Q: The target is a bacterial HEPN domain-containing protein: MLLEEGDYESSVSRTYYAMFYAAEAVLLIKNLSFSSHRGVISAFGEHFIKTDIFPRDLGKEFNRAFEKRQLGDYEYTCVISKEEAREILEKGKDFVVKITEYLKDAKYM

The starting design is a 67-residue minibinder: QKKKFKKSGKRSSREEERMKARIKARIMAAVYEIAFAEFILDDKDGGGDGGKPEMEAFMEEFMRFLQ

In silico complex, binder last:
Amino acid sequence: MLLEEGDYESSVSRTYYAMFYAAEAVLLIKNLSFSSHRGVISAFGEHFIKTDIFPRDLGKEFNRAFEKRQLGDYEYTCVISKEEAREILEKGKDFVVKITEYLKDAKYM
Amino acid sequence: QKKKFKKSGKRSSREEERMKARIKARIMAAVYEIAFAEFILDDKDGGGDGGKPEMEAFMEEFMRFLQ
């Protein structure tokens, strides 16, 4: 099966949702849940980035993935390269791993 | 019965277990999305098998954490 233009966008979208679900998971510690993507992103920043629980890079990469997912949805001129999709994927993997390690260390998993 | 006398504002043992289950479900969803994202990029690169070691390494490490 030949995958065409949008495969990089699909990978970025799935990477974003991986980060989103991990952020939702850690926010459950605080009994927080939100009905919007920006609500989750903002609360993650407030409770886990500004408090130095996670390095600022995690918050930055979460926002980056969100923005790149949005741009790919709206415009033909927003082309996500293979190189950028791989970079976002690597950052998403790091994000999920770091959150999972935190949850395990704090005995939530 | 002495229920909820400790208004620590925290969770009962049953509530804690439900929260942990919800946390695990969310993390599993995240892991599956990563696996699919990796598979998409590996398939795009051709050969079919090019990215399997990276996805497998991630999944193996994560399964260890789920123990």

Where do they meet?

A: The binder's first helix lies along a mostly helical face of the target. Binder I23 and I27 cover a nonpolar patch around target A25, L103 and M109, while binder I34 and L41 flank target L89. Target R14, E24, K82, R86 and K93 form salt bridges, and the binder's second helix rests against the stretch from target K93 to K104. All structures and binding effects here are computed, not measured.

Q: Taking the best design so far as the baseline, does K3V give the target a stronger partner?

A: No, an equivalent one is predicted. Binder K3, in a loop, has no lasting contact. Valine reaches target F34, but that nonpolar contact brings no evident gain.

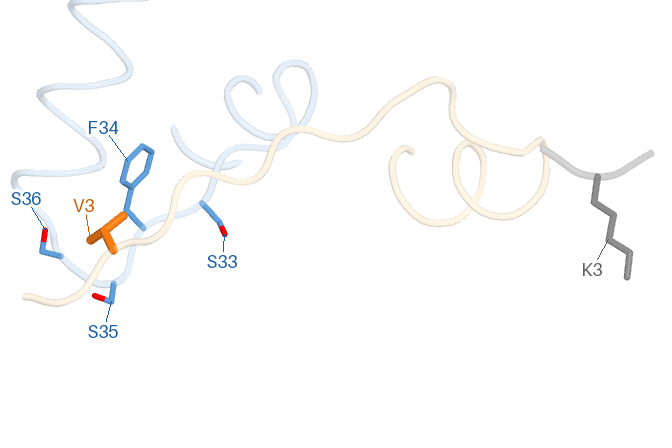
K3V near target F34 and S35, with the old binder overlaid on the new pose, the old side chain gray, the new one orange and target residues blue. The close-ups each come from a single predicted structure, whose polar contacts are dashed; some don't hold up in repeat predictions, and the text doesn't count them.

Q: What is the effect of D45K on binding?

A: Neutral, as modelled. Reversing this loop charge removes salt bridges to target K82 and R86, and lysine finds no replacement, which suggests those bridges contribute little.

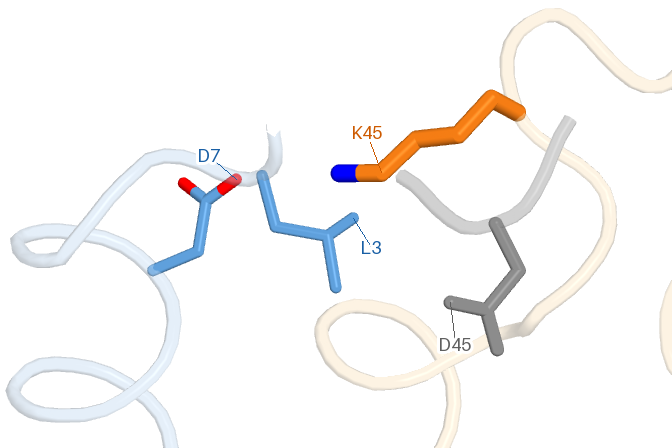
D45K with target L3 and D7, the old binder overlaid on the new pose.

Q: Claim: the M19E variant binds better than the baseline. Agree or disagree?

A: Disagree; it is predicted to be about equal. In the first helix, methionine lies against target L28 and Y108. Glutamate keeps only the tyrosine contact, and binder I23 loses target A25, apparently at little cost.

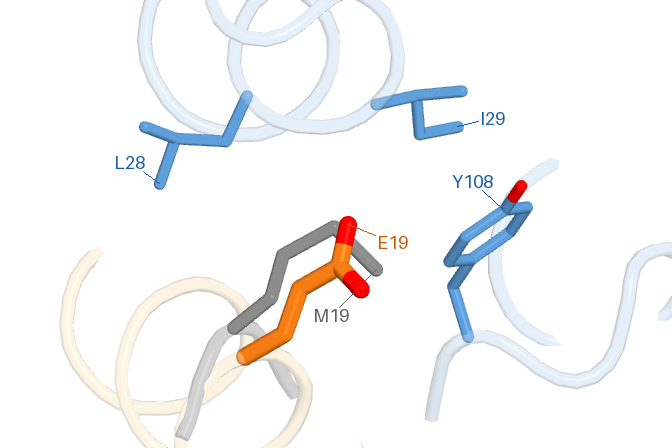
M19E with target L28, I29 and Y108.

Q: Does I27L favor or disfavor binding?

A: Neither, in the predictions. At this first-helix position, leucine retains target A22, A25 and M109 and trades L103 for T100. A nonpolar side chain of the same size seems to serve equally well, although binder I23 loses target Y108 and binder F58 loses target K93.

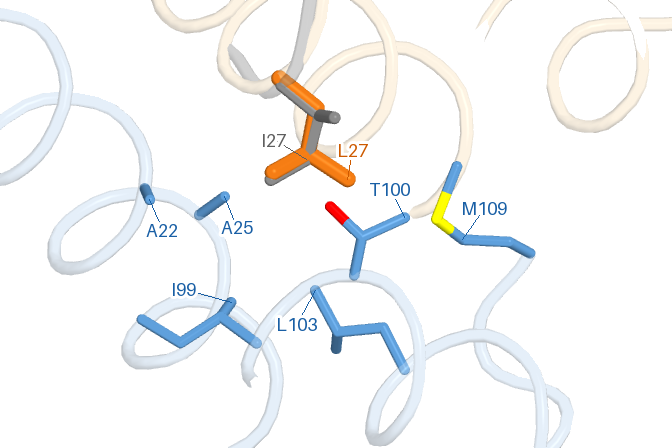
I27L among target A22, A25, T100, L103 and M109.

Q: Could you check whether G50E makes a stronger partner?

A: It makes an equivalent one, as computed. Neither residue engages the target from this loop. The bridge from binder D45 to target K82 and the contact from binder F65 to target E101 both lapse.

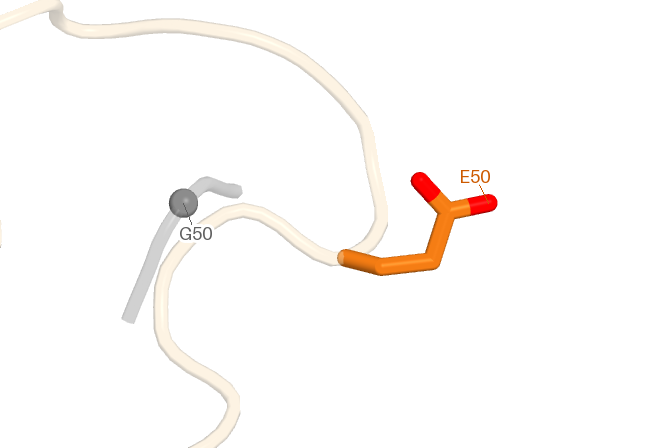
G50E with the old binder overlaid on the new pose and no target residue close enough to draw.

Q: How do E33S, F36M and F58I together affect binding?

A: Positively, by prediction, and this variant becomes the baseline. In the first helix, binder E33 bridges to target R14 and touches A18 and Y21; the smaller serine keeps only A18. Binder M36 lies against target R14 as phenylalanine does. In the second helix, F58I gives up target K93.

Elsewhere, binder A37 gains target R14, binder F62 gains target K93, and binder L66 gains target V97. Binder F62 and F65 leave target T100, and binder E38 is no longer near the like charge of target E90. Repacking and reduced repulsion may explain the gain, but no single mutation can take the credit.

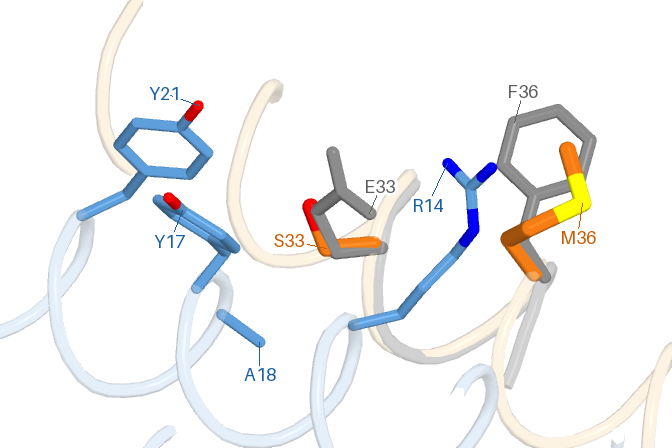
E33S and F36M with target R14, Y17, A18 and Y21.

Q: Claim: R11Y improves on this baseline. Agree or disagree?

A: Disagree; expected binding is about the same. The loop arginine donates a hydrogen bond to the backbone of target I29, while tyrosine settles on nothing. That bond appears dispensable.

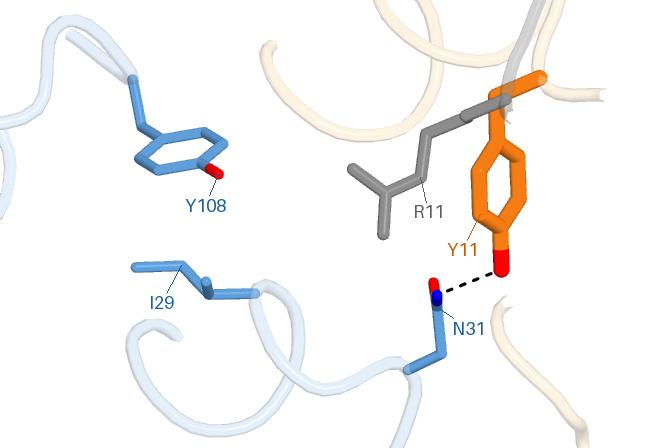
R11Y near target I29, N31 and Y108.

Q: Comment on whether K2E, E16L and M36R together favor binding.

A: They neither favor nor disfavor predicted binding. K2E removes a loop contact with target F34. In the first helix, E16L firms up a glancing contact with target Y108, and binder R36 stays against target R14 but brings like charges together. Binder K24 also loses target M109. Gains and losses may cancel, or each may be small.

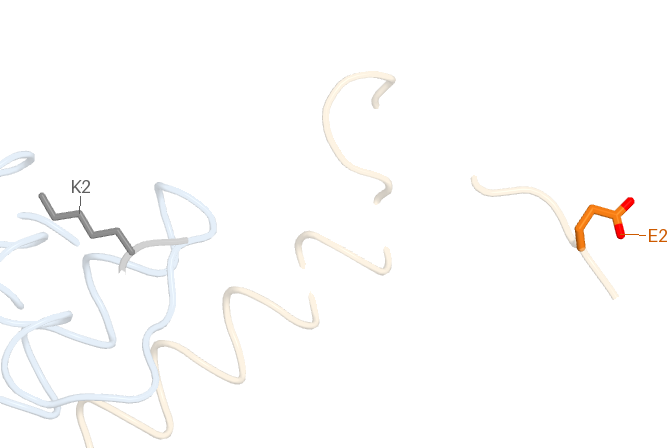
K2E with the old binder overlaid on the new pose and no target residue within drawing range.

Q: Do K2A, F5V and R26Q give the target a stronger partner?

A: No, the modelled partner is equivalent. In the loop, K2A reduces contact with target F34 to a graze, while F5V brings a previously free position lightly against target N31 to S33. In the first helix, R26Q keeps target A25 and replaces a salt bridge to target E24 with a hydrogen bond, so a neutral donor may suffice.

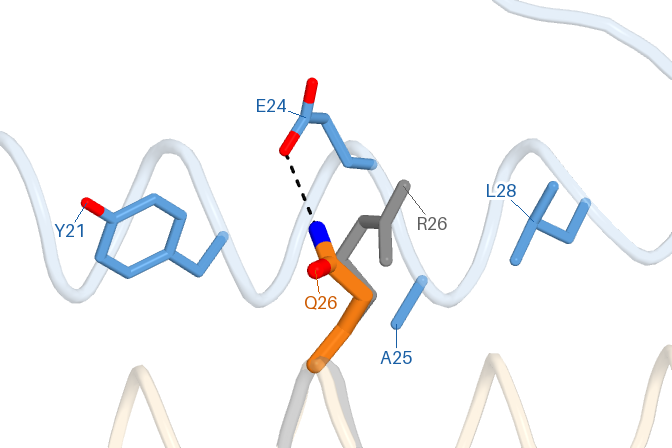
R26Q with target Y21, E24, A25 and L28.

Q: What is the effect of F65I?

A: Positive for predicted binding, so it joins the baseline. In the second helix, phenylalanine rests on target V97, whereas isoleucine only brushes it. Neighboring binder L66 gains target V96, so removing the bulky ring plausibly lets that leucine settle more fully onto the nonpolar surface.

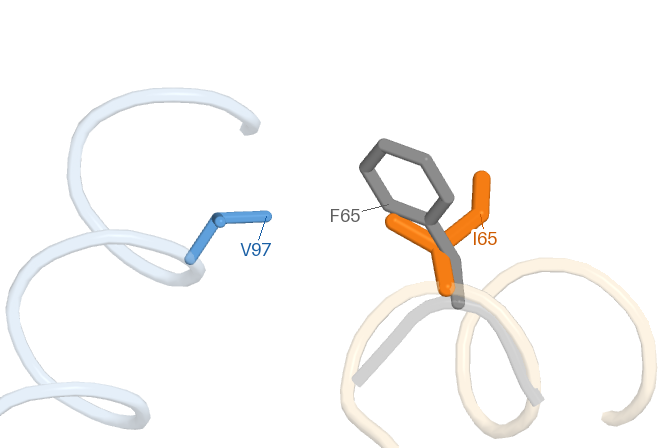
F65I beside target V97.

Q: Claim: the L66T variant is a better binder. Agree or disagree?

A: Disagree; it is predicted to bind worse, and leucine stays. Threonine keeps target T100 and the backbone hydrogen bond to target K104 but loses V96 and V97. It is probably too short and polar to cover those valines from the second helix. Binder I23 also loses target M109, and binder E38 again approaches target E90.

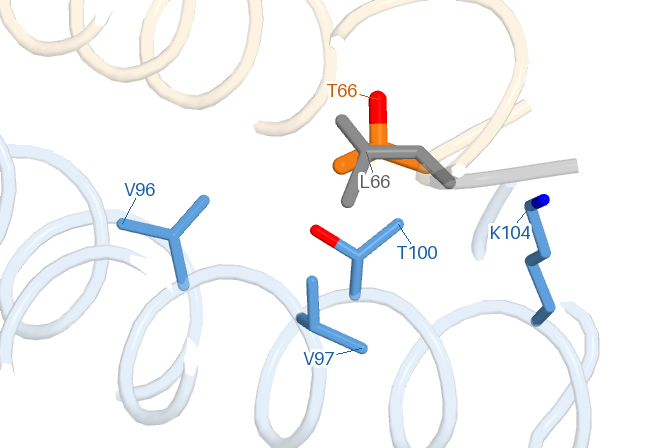
L66T with target V96, V97, T100 and K104.

Q: Does M36R alone favor or disfavor binding?

A: Neither, as computed. Both side chains lie against target R14 from the first helix. Arginine's long hydrocarbon stem may stand in for methionine despite the added positive charge.

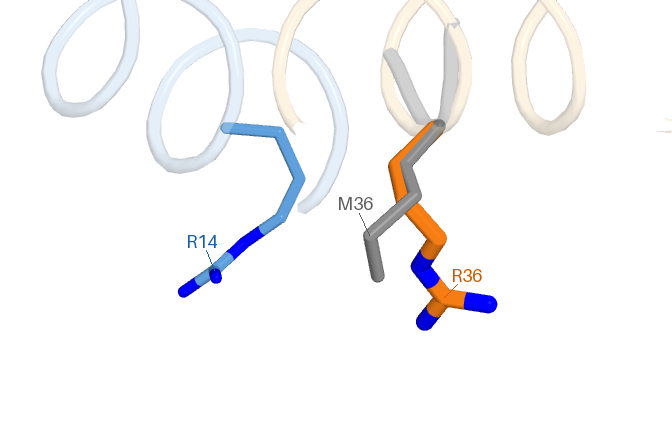
M36R beside target R14.

Q: Does the target get a stronger partner with F5L?

A: No, a comparable one is expected. Neither loop residue holds a contact with the target. Binder E38 loses its salt bridge to target R86 without an evident penalty.

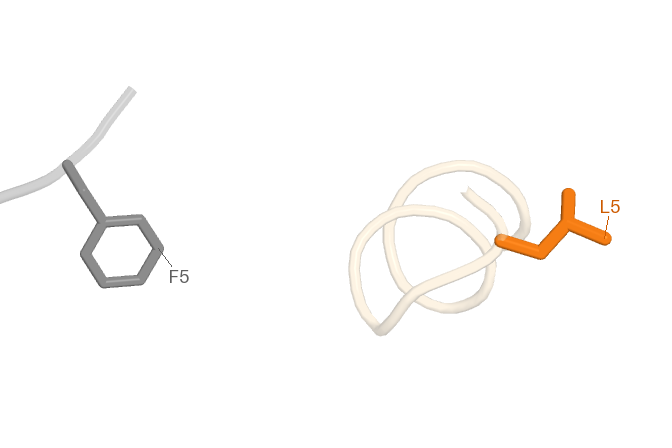
F5L with the old binder overlaid on the new pose and no target residue near enough to show.

Q: And the effect of K44Y?

A: Neutral, by prediction. In the current baseline this loop lysine has no persistent partner on the target, and the aromatic ring finds none either.

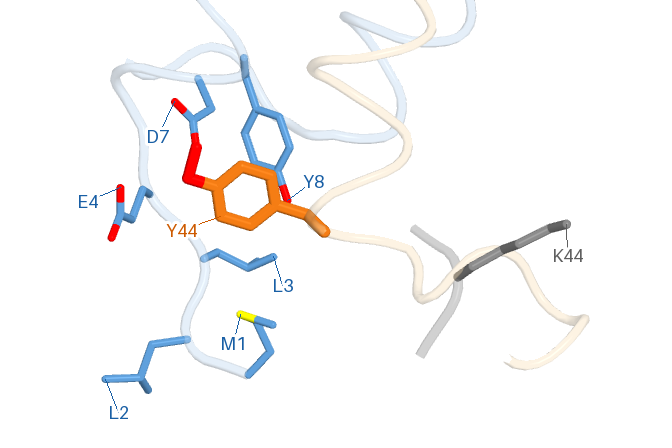
K44Y near target E4, D7 and Y8, the old binder overlaid on the new pose.

Q: Claim: R22I binds better than the baseline. Agree or disagree?

A: Disagree; modelled binding is about equal. Both residues contact target L28 from the first helix, suggesting that the charge is unnecessary. Elsewhere, binder R11 gains a hydrogen bond to target N31, while binder D43 nears the like charge of target D7.

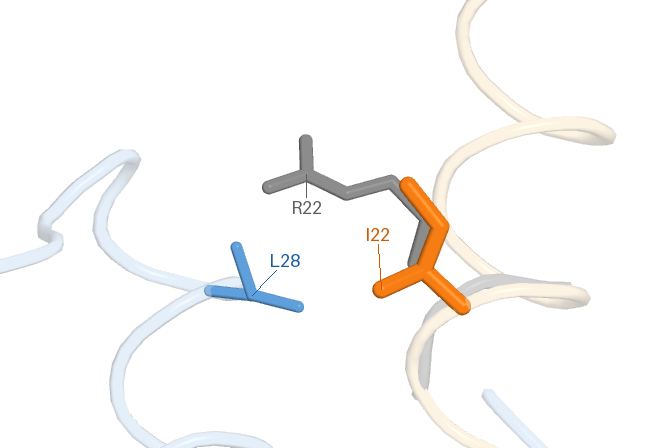
R22I beside target L28.

Q: Comment on whether R11Y, M36R and D43G together favor or disfavor binding.

A: They are predicted to do neither. In the loops, R11Y exchanges the hydrogen bond to target I29 for contact with target N31, and D43G removes a salt bridge to target K82. In the first helix, binder R36 sits against the similarly charged target R14, and binder L41 loses target S11. Again, the polar loop contacts look expendable.

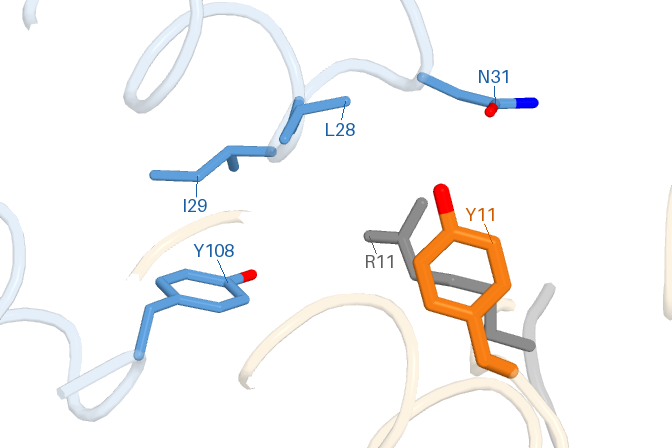
R11Y with target L28, I29, N31 and Y108.

Q: Do I34A, L41I and L66A make a stronger partner?

A: No, a weaker one is predicted, so the baseline stands. In the first helix, I34A loses target G92 and K93 and only skims A18 and L89, while L41I loses target Y8. In the second, L66A gives up target V96, V97 and the hydrogen bond to K104, and binder F62 loses the same valines.

Binder E38 also loses its bridge to target R86, and new contacts from binder A30 and I65 do not appear to compensate. Lost nonpolar bulk is the likely cause, consistent with L66T, though the mutations' shares cannot be separated.

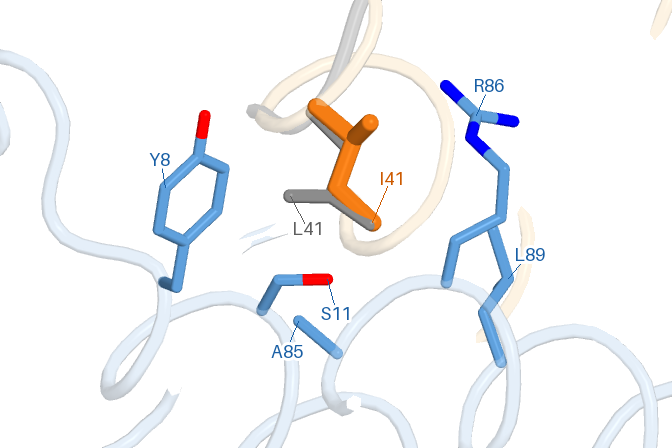
L41I among target Y8, S11, A85, R86 and L89.

Q: What does K20E do to binding?

A: Nothing, as modelled. Glutamate cannot donate lysine's hydrogen bond to the backbone of target K107, but it still leans on target Y108 from the first helix, which seems sufficient.

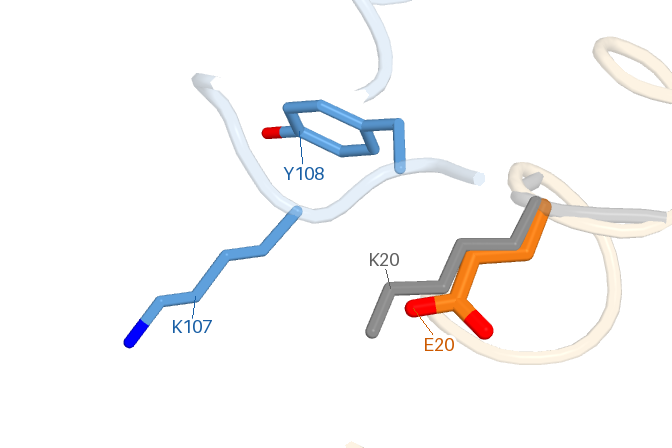
K20E with target K107 and Y108.

Q: Which design is best overall?

A: The one carrying E33S, F36M, F58I and F65I, which has a confidently modelled interface and is predicted to bind better than the start: QKKKFKKSGKRSSREEERMKARIKARIMAAVYSIAMAEFILDDKDGGGDGGKPEMEAIMEEFMRILQ

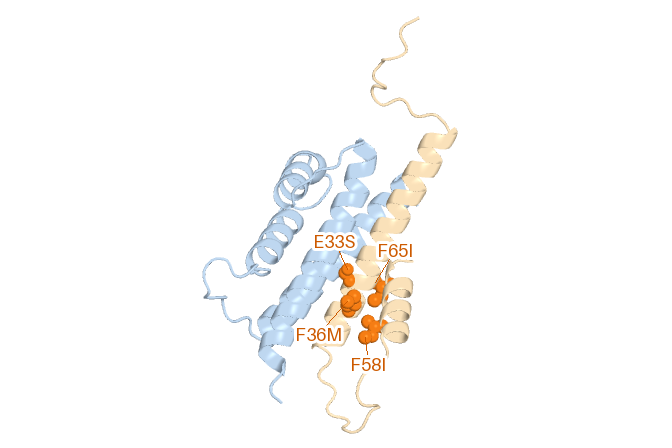
The final complex, with the target pale blue, the binder pale orange and side chains that differ from the start as orange spheres.

Q: What does this target want from a binder?

A: The predictions favor a nonpolar helical face. Binder I23 and I27 cover the patch around target A25, L103 and M109, with leucine also accepted at 27, while binder I34 and L41 flank target L89. On the second helix, binder F62 and L66 cover target V96 and V97. The clearest preferences are leucine over threonine at binder position 66 and isoleucine over phenylalanine at 65.

Near target R14, the favored design has serine at binder position 33 and methionine at 36, though these are supported only together with I58, and arginine does as well at 36. Binder R26 pairs with target E24, and binder E38 with target R86 and K93, but several variants lose a salt bridge or hydrogen bond at no predicted cost.

The predictions argue against a short polar residue at binder position 66, and against trimming 34 and 66 to alanine alongside L41I. They give little reason to rework the loops, since no variant with a loop mutation improves on its baseline.